# Recognizing phosphinothricin acetyltransferase with a helical minibinder

A phenylalanine sits in a loop of phosphinothricin acetyltransferase from Bacteroidota, its ring within reach of another protein. The same site includes a pair of helical leucines, a pair of loop asparagines and a helix bearing both arginine and aspartate. Facing it is a minibinder of 83 residues.

Target sequence: MANHFNIREAQEKDLPQILWILNDAIKNTTAIYHYEEQSQSQFQQWFQDKLLNNFPVFIIEENDIIMAYGTYGTFRPFAGFQFTVEHSVYVHPEHQGKGLGKIMLQALIERATKDGFHCMIAGIDAENTSSIAFHKKFGFKEAGRFPQAGRKFDRWLDLVFMQLLLK

Starting binder sequence: MKRKLSKEDKIAALRQARKEIAMLLGGNMPMLKDFARKFMRDKAEIMEEAESETPEEVSDEEFKEKLKEILMKYAEEVIKKHQ

Backbone model:
């Protein structure tokens, strides 16, 4: 047994640990432009909406500790965008540097392709050059840059959209 | 308007049909999970059945309604199991 990591779809029991990861990102990073932490009831509704729309929520866990989660969903809520998804990948801060992002992004790409989507979008803070480089290795290409579109931590943030055309 | 639907048209119809049927489960998480699992297991068979039971030229709405008919059987099975 050389590998202890398990990737699987999330269940209701997983939501408290996933929510912790999200709320850490809300408080401490520019990975998401929310200001307020999510409640358990808000997050339960979020998960119900994922099930309703058949969007995956994957987790990577080891010994019942959730180390990362990832999902994708609607890019924009109009019929012409129905074949485009936008993804999110979050790695628990104490479990970074273990290649978990690569495993997660590959699983999301494979699932989106199997489900018949045409295009996957990533929205990335321009200062996060390692994330941009990481996505390029997966074949994402920069599709657009929106200077000062976000604001957090009392500063303006440049948003980069990267795109992968799925096969 | 009846036409030969593309692969993308059929996928769009399937997604819309699935969502409309899933909405009947009223936000019941155990039922939504069970329905999602059955859908992913049988997605190819559901599409194949709808294709075999509709004309080669069909409207988007007619194709979607056939898909909903097939998916309703899955939803009914889920509801019965969780009573």
């Amino acid at each position: 047994m050389a590998n202890h990591f398990n990737i699987r779809e999330a269940q209701e029991k997983d939501l408290p640990q996933i929510l912790w990861i999200l709320n850490d990102a809300i408080k401490n990073t520019t990975a998401i432009y929310h200001y307020e932490e999510q409640s358990q009831s808000q997050f339960q509704q979020w998960f119900q909406d994922k099930l309703l729309n058949n969007f995956p929520v994957f987790i990577i866990e080891e010994n019942d500790i959730i180390m990362a989660y990832g999902t994708y969903g609607t890019f924009r809520p109009f019929a012409g965008f129905q074949f485009t998804v936008e993804h999110s990948v979050y790695v628990h801060p104490e479990h970074q540097g273990k290649g978990l992002g690569k495993i997660m992004l590959q699983a999301l790409i494979e699932r989106a392709t199997k489900d018949g989507f045409h295009c996957m979008i990533a929205g990335i803070d321009a200062e996060n050059t390692s994330s941009i480089a990481f996505h390029k290795k997966f074949g994402f290409k920069e599709a657009g840059r929106f200077p000062q579109a976000g604001r957090k931590f009392d500063r303006w943030l440049d948003l980069v959209f990267m795109q992968l055309l799925l096969k | 308007m009846k036409r030969k639907l593309s692969k993308e048209d059929k996928i769009a119809a399937l997604r819309q049909a699935r969502k409309e049927i899933a909405m009947l489960l009223g936000g019941n998480m155990p039922m939504l999970k069970d329905f999602a699992r059955k859908f992913m297991r049988d997605k190819a068979e559901i599409m194949e059945e709808a294709e075999s039971e509709t004309p080669e030229e069909v409207s988007d709405e007619e194709f979607k309604e056939k898909l909903k008919e097939i998916l309703m059987k899955y939803a009914e099975e889920v509801i019965k199991k969780h009573q």

All structures and binding changes here come from a computational assessment of predicted interfaces, and none is measured.

At the start, the binder's helix 1 runs from the target's Phe83 to its Leu52. Helix 2 runs from the target's Phe47 and Leu51, past Asn54, to Arg111 and Asp115. Each variant is made from, and compared with, the best design so far, called the reference.

## The leucine pair and the polar patch

Arg18Tyr, in helix 1, is predicted to bind more tightly than the starting design. The arginine hydrogen-bonds to the backbone of the target's Leu51 and Leu52 and rests against Asn54. Tyrosine keeps the Leu51 bond and the Asn54 contact while lying against Leu52, which the binder's Leu32 now reaches too. A neutral ring that can also bond to the backbone seems to suit this partly hydrophobic end of a target helix. Tyr18 is carried forward.

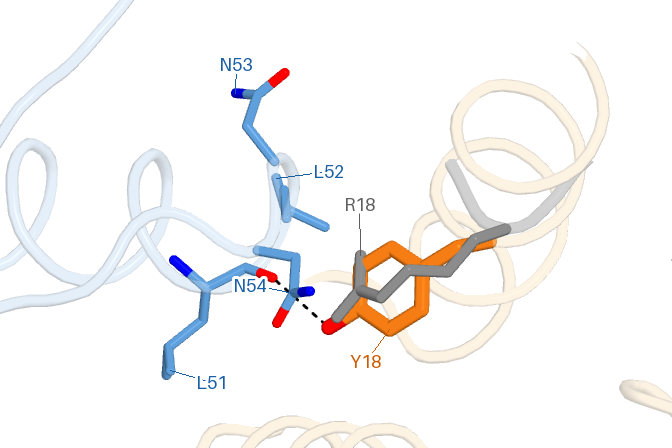
Arg18Tyr, with the old side chain in gray, the new one in orange, and the target's Leu51, Leu52, Asn53 and Asn54 in blue. Only one of the repeated predictions is pictured each time, with dashes for its possible hydrogen bonds; the description keeps to bonds found in a majority of the models.

Met40Gln, in helix 2, also tightens predicted binding. Methionine only leans on the target's Arg111, whereas glutamine keeps that contact and adds hydrogen bonds to Asn54, Arg111 and Asp115. Its amide has similar reach but can both donate and accept, a likely advantage in a patch of mixed charge. Gln40 joins the reference.

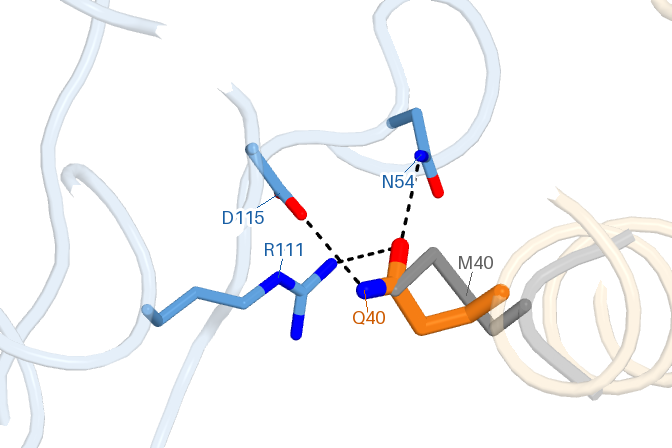
Met40Gln beside the target's Asn54, Arg111 and Asp115.

With Gln40Asp at the same position, the design is predicted to bind far more weakly. The complex cannot be modelled with confidence, so the new contacts are unknown. Aspartate is shorter than glutamine and cannot donate a side-chain hydrogen bond, and its charge may be unwelcome near the target's Asp115. Gln40 stays.

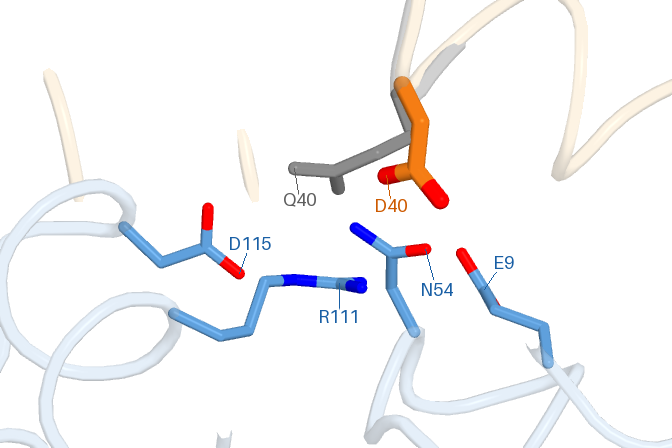
Gln40Asp, laid onto the reference pose, with the target's Glu9, Asn54, Arg111 and Asp115.

Ala22Val, in helix 1, brings a large loss in predicted binding. Alanine only grazes the target's Leu52, and valine makes fuller contact with it. Elsewhere, however, the binder's Lys19 loses its hydrogen bond to Asn53, and its Leu32 comes away from Leu51. The branched side chain may shift the helices enough to cost more than it adds, and it is not kept.

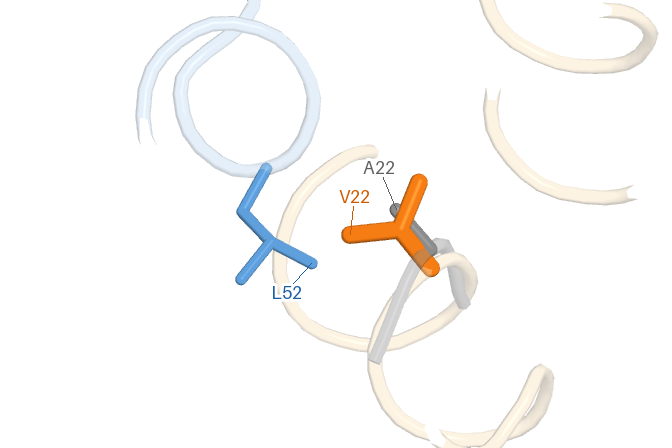
Ala22Val next to the target's Leu52.

Ala36Ser, in helix 2, leaves predicted binding about the same. Alanine lies at the edge of contact with the target's Leu51 and Asn54, and the serine hydroxyl forms a hydrogen bond to Asn54. That bond may simply repay the cost of taking the hydroxyl out of water. The reference retains Ala36.

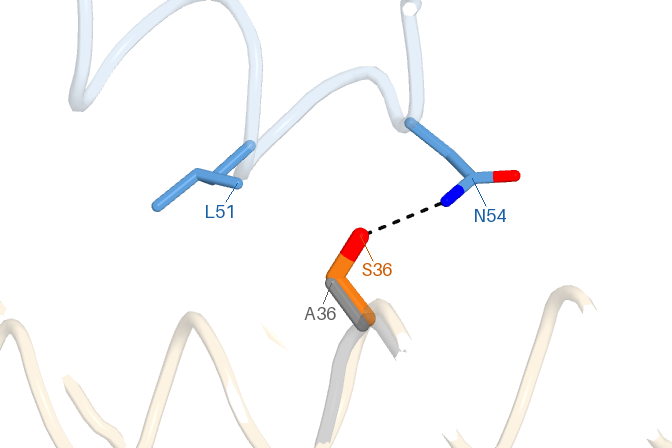
Ala36Ser with the target's Leu51 and Asn54.

## Helix 1 along the target's backbone

The Tyr18His variant is predicted to bind more weakly. Histidine still rests on the target's Asn54, but it lacks tyrosine's bond to the Leu51 backbone and its contact with Leu52. In this model the smaller ring apparently falls short of both, and tyrosine remains in place.

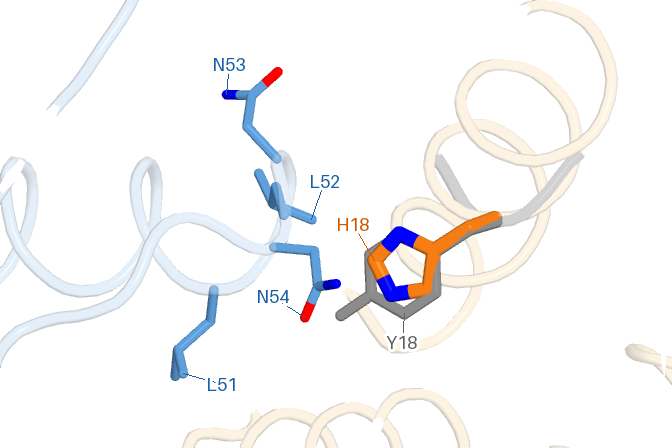
Tyr18His among the target's Leu51, Leu52, Asn53 and Asn54.

A turn earlier in the helix, Arg15Leu weakens predicted binding greatly. Arginine donates hydrogen bonds to the backbone of the target's Gln82 and Asp115 while lying against Phe83 and Phe117. Leucine, shorter and without donors in its side chain, merely brushes Asn54 and Phe117. The effects extend to the binder's helix 2, where Gln40 loses its bonds to Arg111 and Asp115, and Lys43 comes close to the like charge of the target's Arg111. Arg15 probably helps position the whole binder, and it is retained.

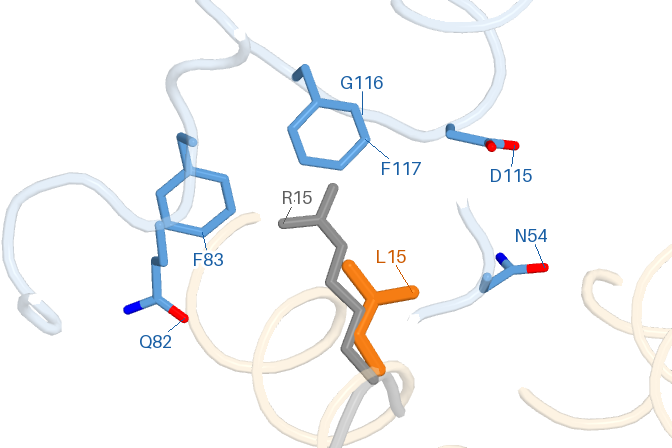
Arg15Leu with the target's Asn54, Gln82, Phe83, Asp115, Gly116 and Phe117.

For Lys19Asn, the prediction is weaker binding. Lysine hydrogen-bonds to the target's Asn53, while the shorter asparagine bonds to the Leu52 backbone instead, and the binder's Met23 gains contact with Leu52. The exchange suggests that reaching Asn53 is worth more than these nearer contacts. Lys19 stays.

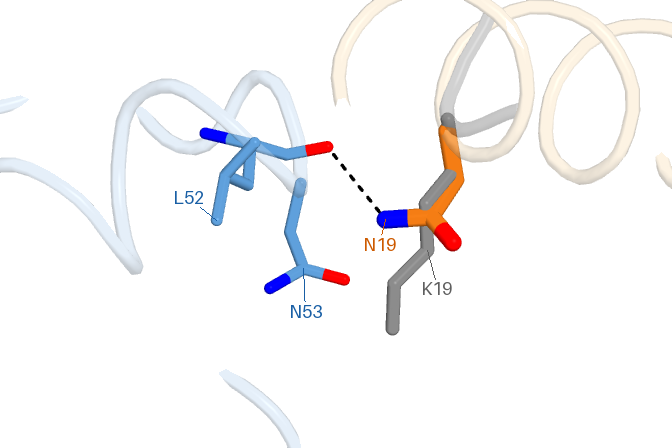
Lys19Asn beside the target's Leu52 and Asn53.

## The connecting loop and the hydrophobic surfaces

Gly27Gln + Gln40Lys, which alters both the loop between the helices and helix 2, is predicted to bind far more weakly. In the reference, Gly27 lightly touches the target's Gln48 and Gln40 bonds across the polar patch, but the variant yields no reliable arrangement to compare. Lysine cannot accept hydrogen bonds and may be repelled by the target's Arg111, although the effects of the edits cannot be separated. Neither is kept.

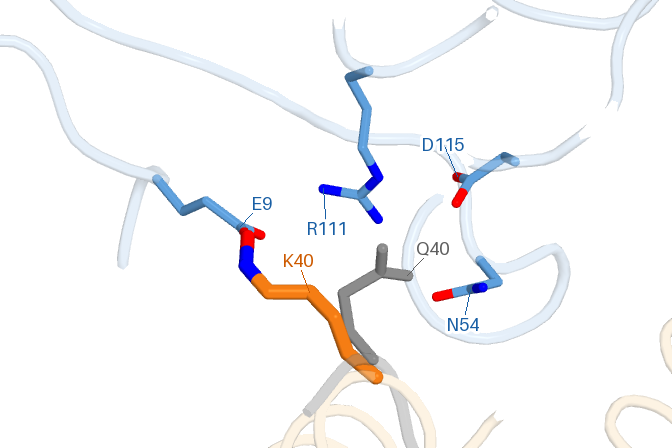
Gln40Lys with the target's Glu9, Asn54, Arg111 and Asp115.

Leu32Lys, in helix 2, sharply reduces predicted binding. The binder's leucine nestles against the target's Leu51 and Leu52, and with lysine the placement of the binder becomes uncertain. A plausible cause is the cost of burying a charge against nonpolar side chains. The reference keeps Leu32.

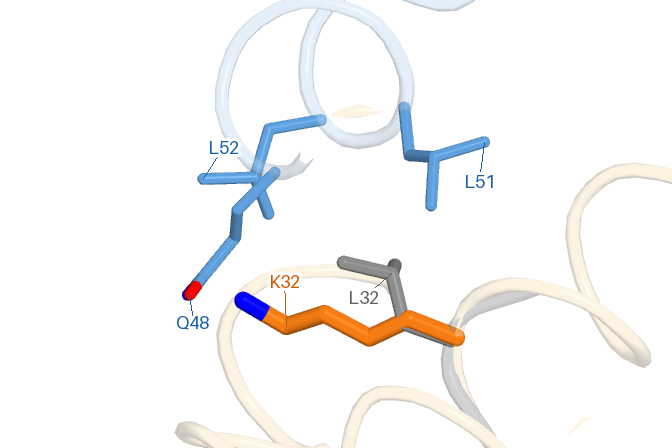
Leu32Lys, laid onto the reference pose, with the target's Gln48, Leu51 and Leu52.

Ala22Ile is likewise predicted to bind much more weakly. Where alanine skims the target's Leu52, isoleucine finds no consistent partner. The binder also loses the contacts of Tyr18 with Leu52 and of Leu32 with Leu51, along with the bond from Gln40 to Asn54. Both valine and isoleucine thus disturb contacts beyond their own, suggesting that bulk or branching here interferes with how the helices sit. Ala22 remains.

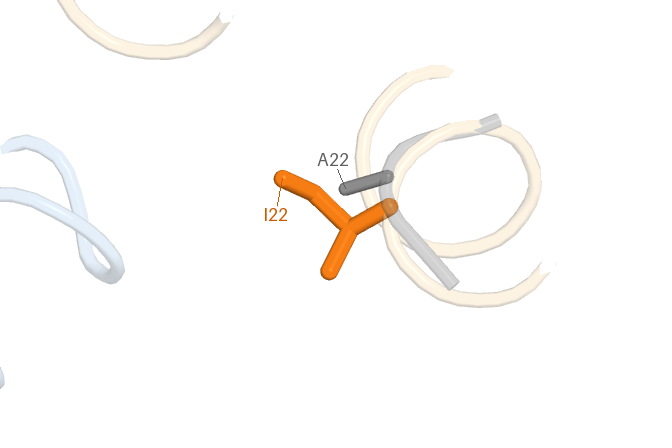
Ala22Ile, with the reference binder laid onto the variant's pose.

Ala12Val + Lys33Ile, with an edit in each of these helices, is predicted to bind far more tightly. The binder's Ala12 scarcely reaches the target's Gln82, whereas valine rests on Phe83, a contact that the binder's Arg15 gives up. In helix 2, Lys33 makes only glancing contact with the target's Gln11 and Leu51, whereas isoleucine fits against Phe47 and Leu51. Both edits bring nonpolar side chains onto nonpolar surface, which probably explains the gain, though neither is tested alone. The pair enters the reference.

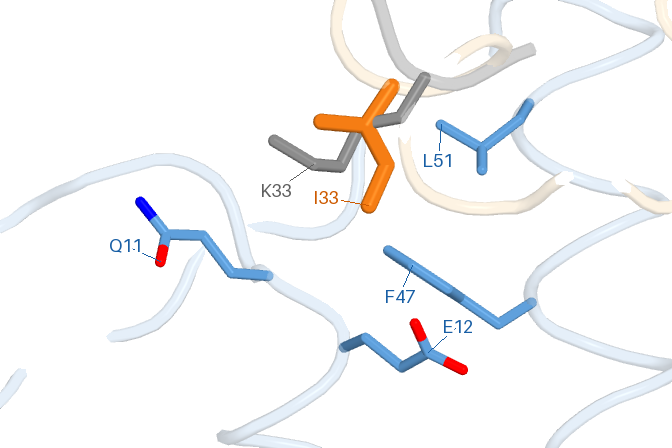
Lys33Ile with the target's Gln11, Glu12, Phe47 and Leu51.

Met29Gln + Pro30Lys, at the beginning of helix 2, gives weaker predicted binding. Methionine spans the target's Glu12, Phe47 and Gln48, while glutamine holds on to Phe47 only. Binder position 30 hardly meets Glu12 as either proline or lysine. The lost methionine packing is a reasonable explanation, but removing proline could also alter the start of the helix. Both edits are set aside.

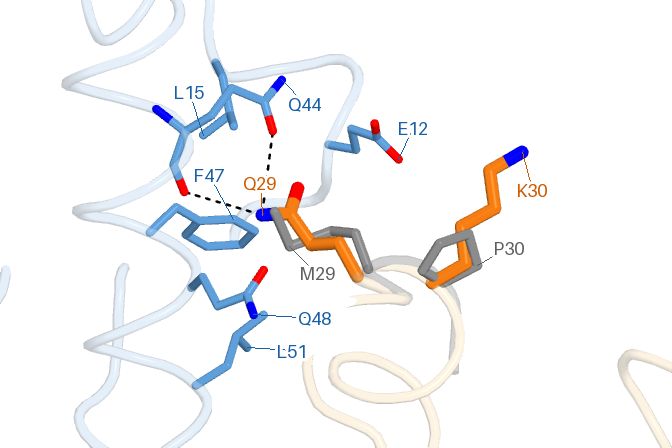
Met29Gln + Pro30Lys with the target's Glu12, Leu15, Gln44, Phe47, Gln48 and Leu51.

## Around the target's Asn54 and Gln48

Tyr18His + Ala36Ser is predicted to bind about as tightly as the reference. Histidine keeps the contact with the target's Asn54 and gives up packing against Leu52, but this time it bonds to the Leu52 backbone in place of tyrosine's bond to Leu51. Serine, like alanine, only brushes Leu51 and Asn54. Having a backbone bond may explain why histidine is tolerated here. Because the reference has changed since Tyr18His was tried alone, serine cannot be credited with a rescue. Neither edit is adopted.

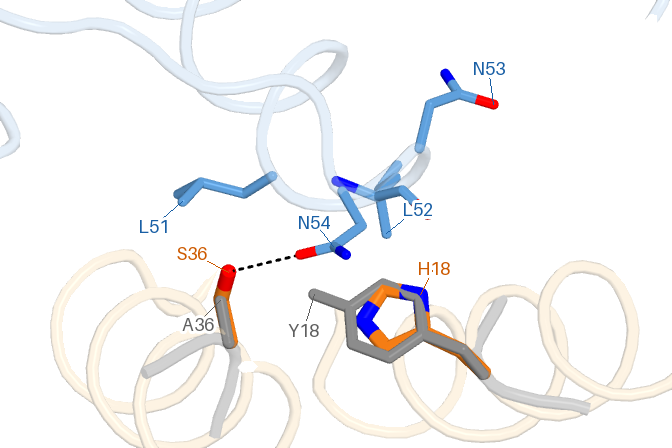
Tyr18His + Ala36Ser near the target's Leu51, Leu52, Asn53 and Asn54.

Gly27Pro, in the connecting loop, makes no appreciable difference to predicted binding. Both residues lie at the margin of the target's Gln48, although with proline the backbone of the binder's Gly26 gains a hydrogen bond to it. The loop seems to accept the stiffer residue without profiting from that bond, and Gly27 stays.

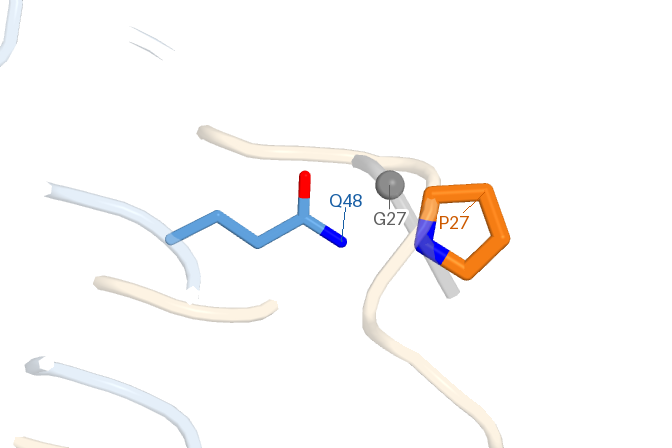
Gly27Pro beside the target's Gln48.

## The interface as a whole

The best design of the series carries Ala12Val + Arg18Tyr + Lys33Ile + Met40Gln. It is predicted to bind far more tightly than the start, and its interface is modelled with confidence.

Final binder sequence: MKRKLSKEDKIVALRQAYKEIAMLLGGNMPMLIDFARKFQRDKAEIMEEAESETPEEVSDEEFKEKLKEILMKYAEEVIKKHQ

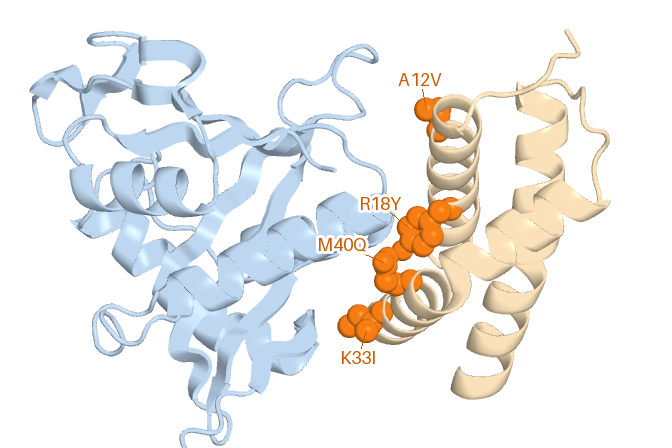
The final complex, with the target in pale blue, the binder in pale orange and the side chains that differ from the start as orange spheres.

The predictions favor nonpolar cover for the target's hydrophobic surfaces. The binder's Met29, Leu32 and Ile33 together cover Phe47, Leu51 and Leu52, while its Val12 joins Glu8 and Ile11 around the target's Phe83. The support for Val12 and Ile33 applies to them as a pair.

At the binder's polar positions, they favor reach and matched hydrogen bonding: arginine at 15 for the backbone of Gln82 and Asp115, a ring such as tyrosine at 18 that can bond to the backbone of the leucine pair, and lysine at 19 for Asn53. Position 40 does best with glutamine's neutral amide among Asn54, Arg111 and Asp115, beside the salt bridge from the binder's Lys43 to Asp115.

They disfavor a charge at binder position 32 or 40, leucine in place of Arg15, and a larger, branched residue in place of Ala22. An added hydrogen bond at position 36 or in the connecting loop brings no predicted gain, so a new contact is best judged together with its effect on the rest of the interface.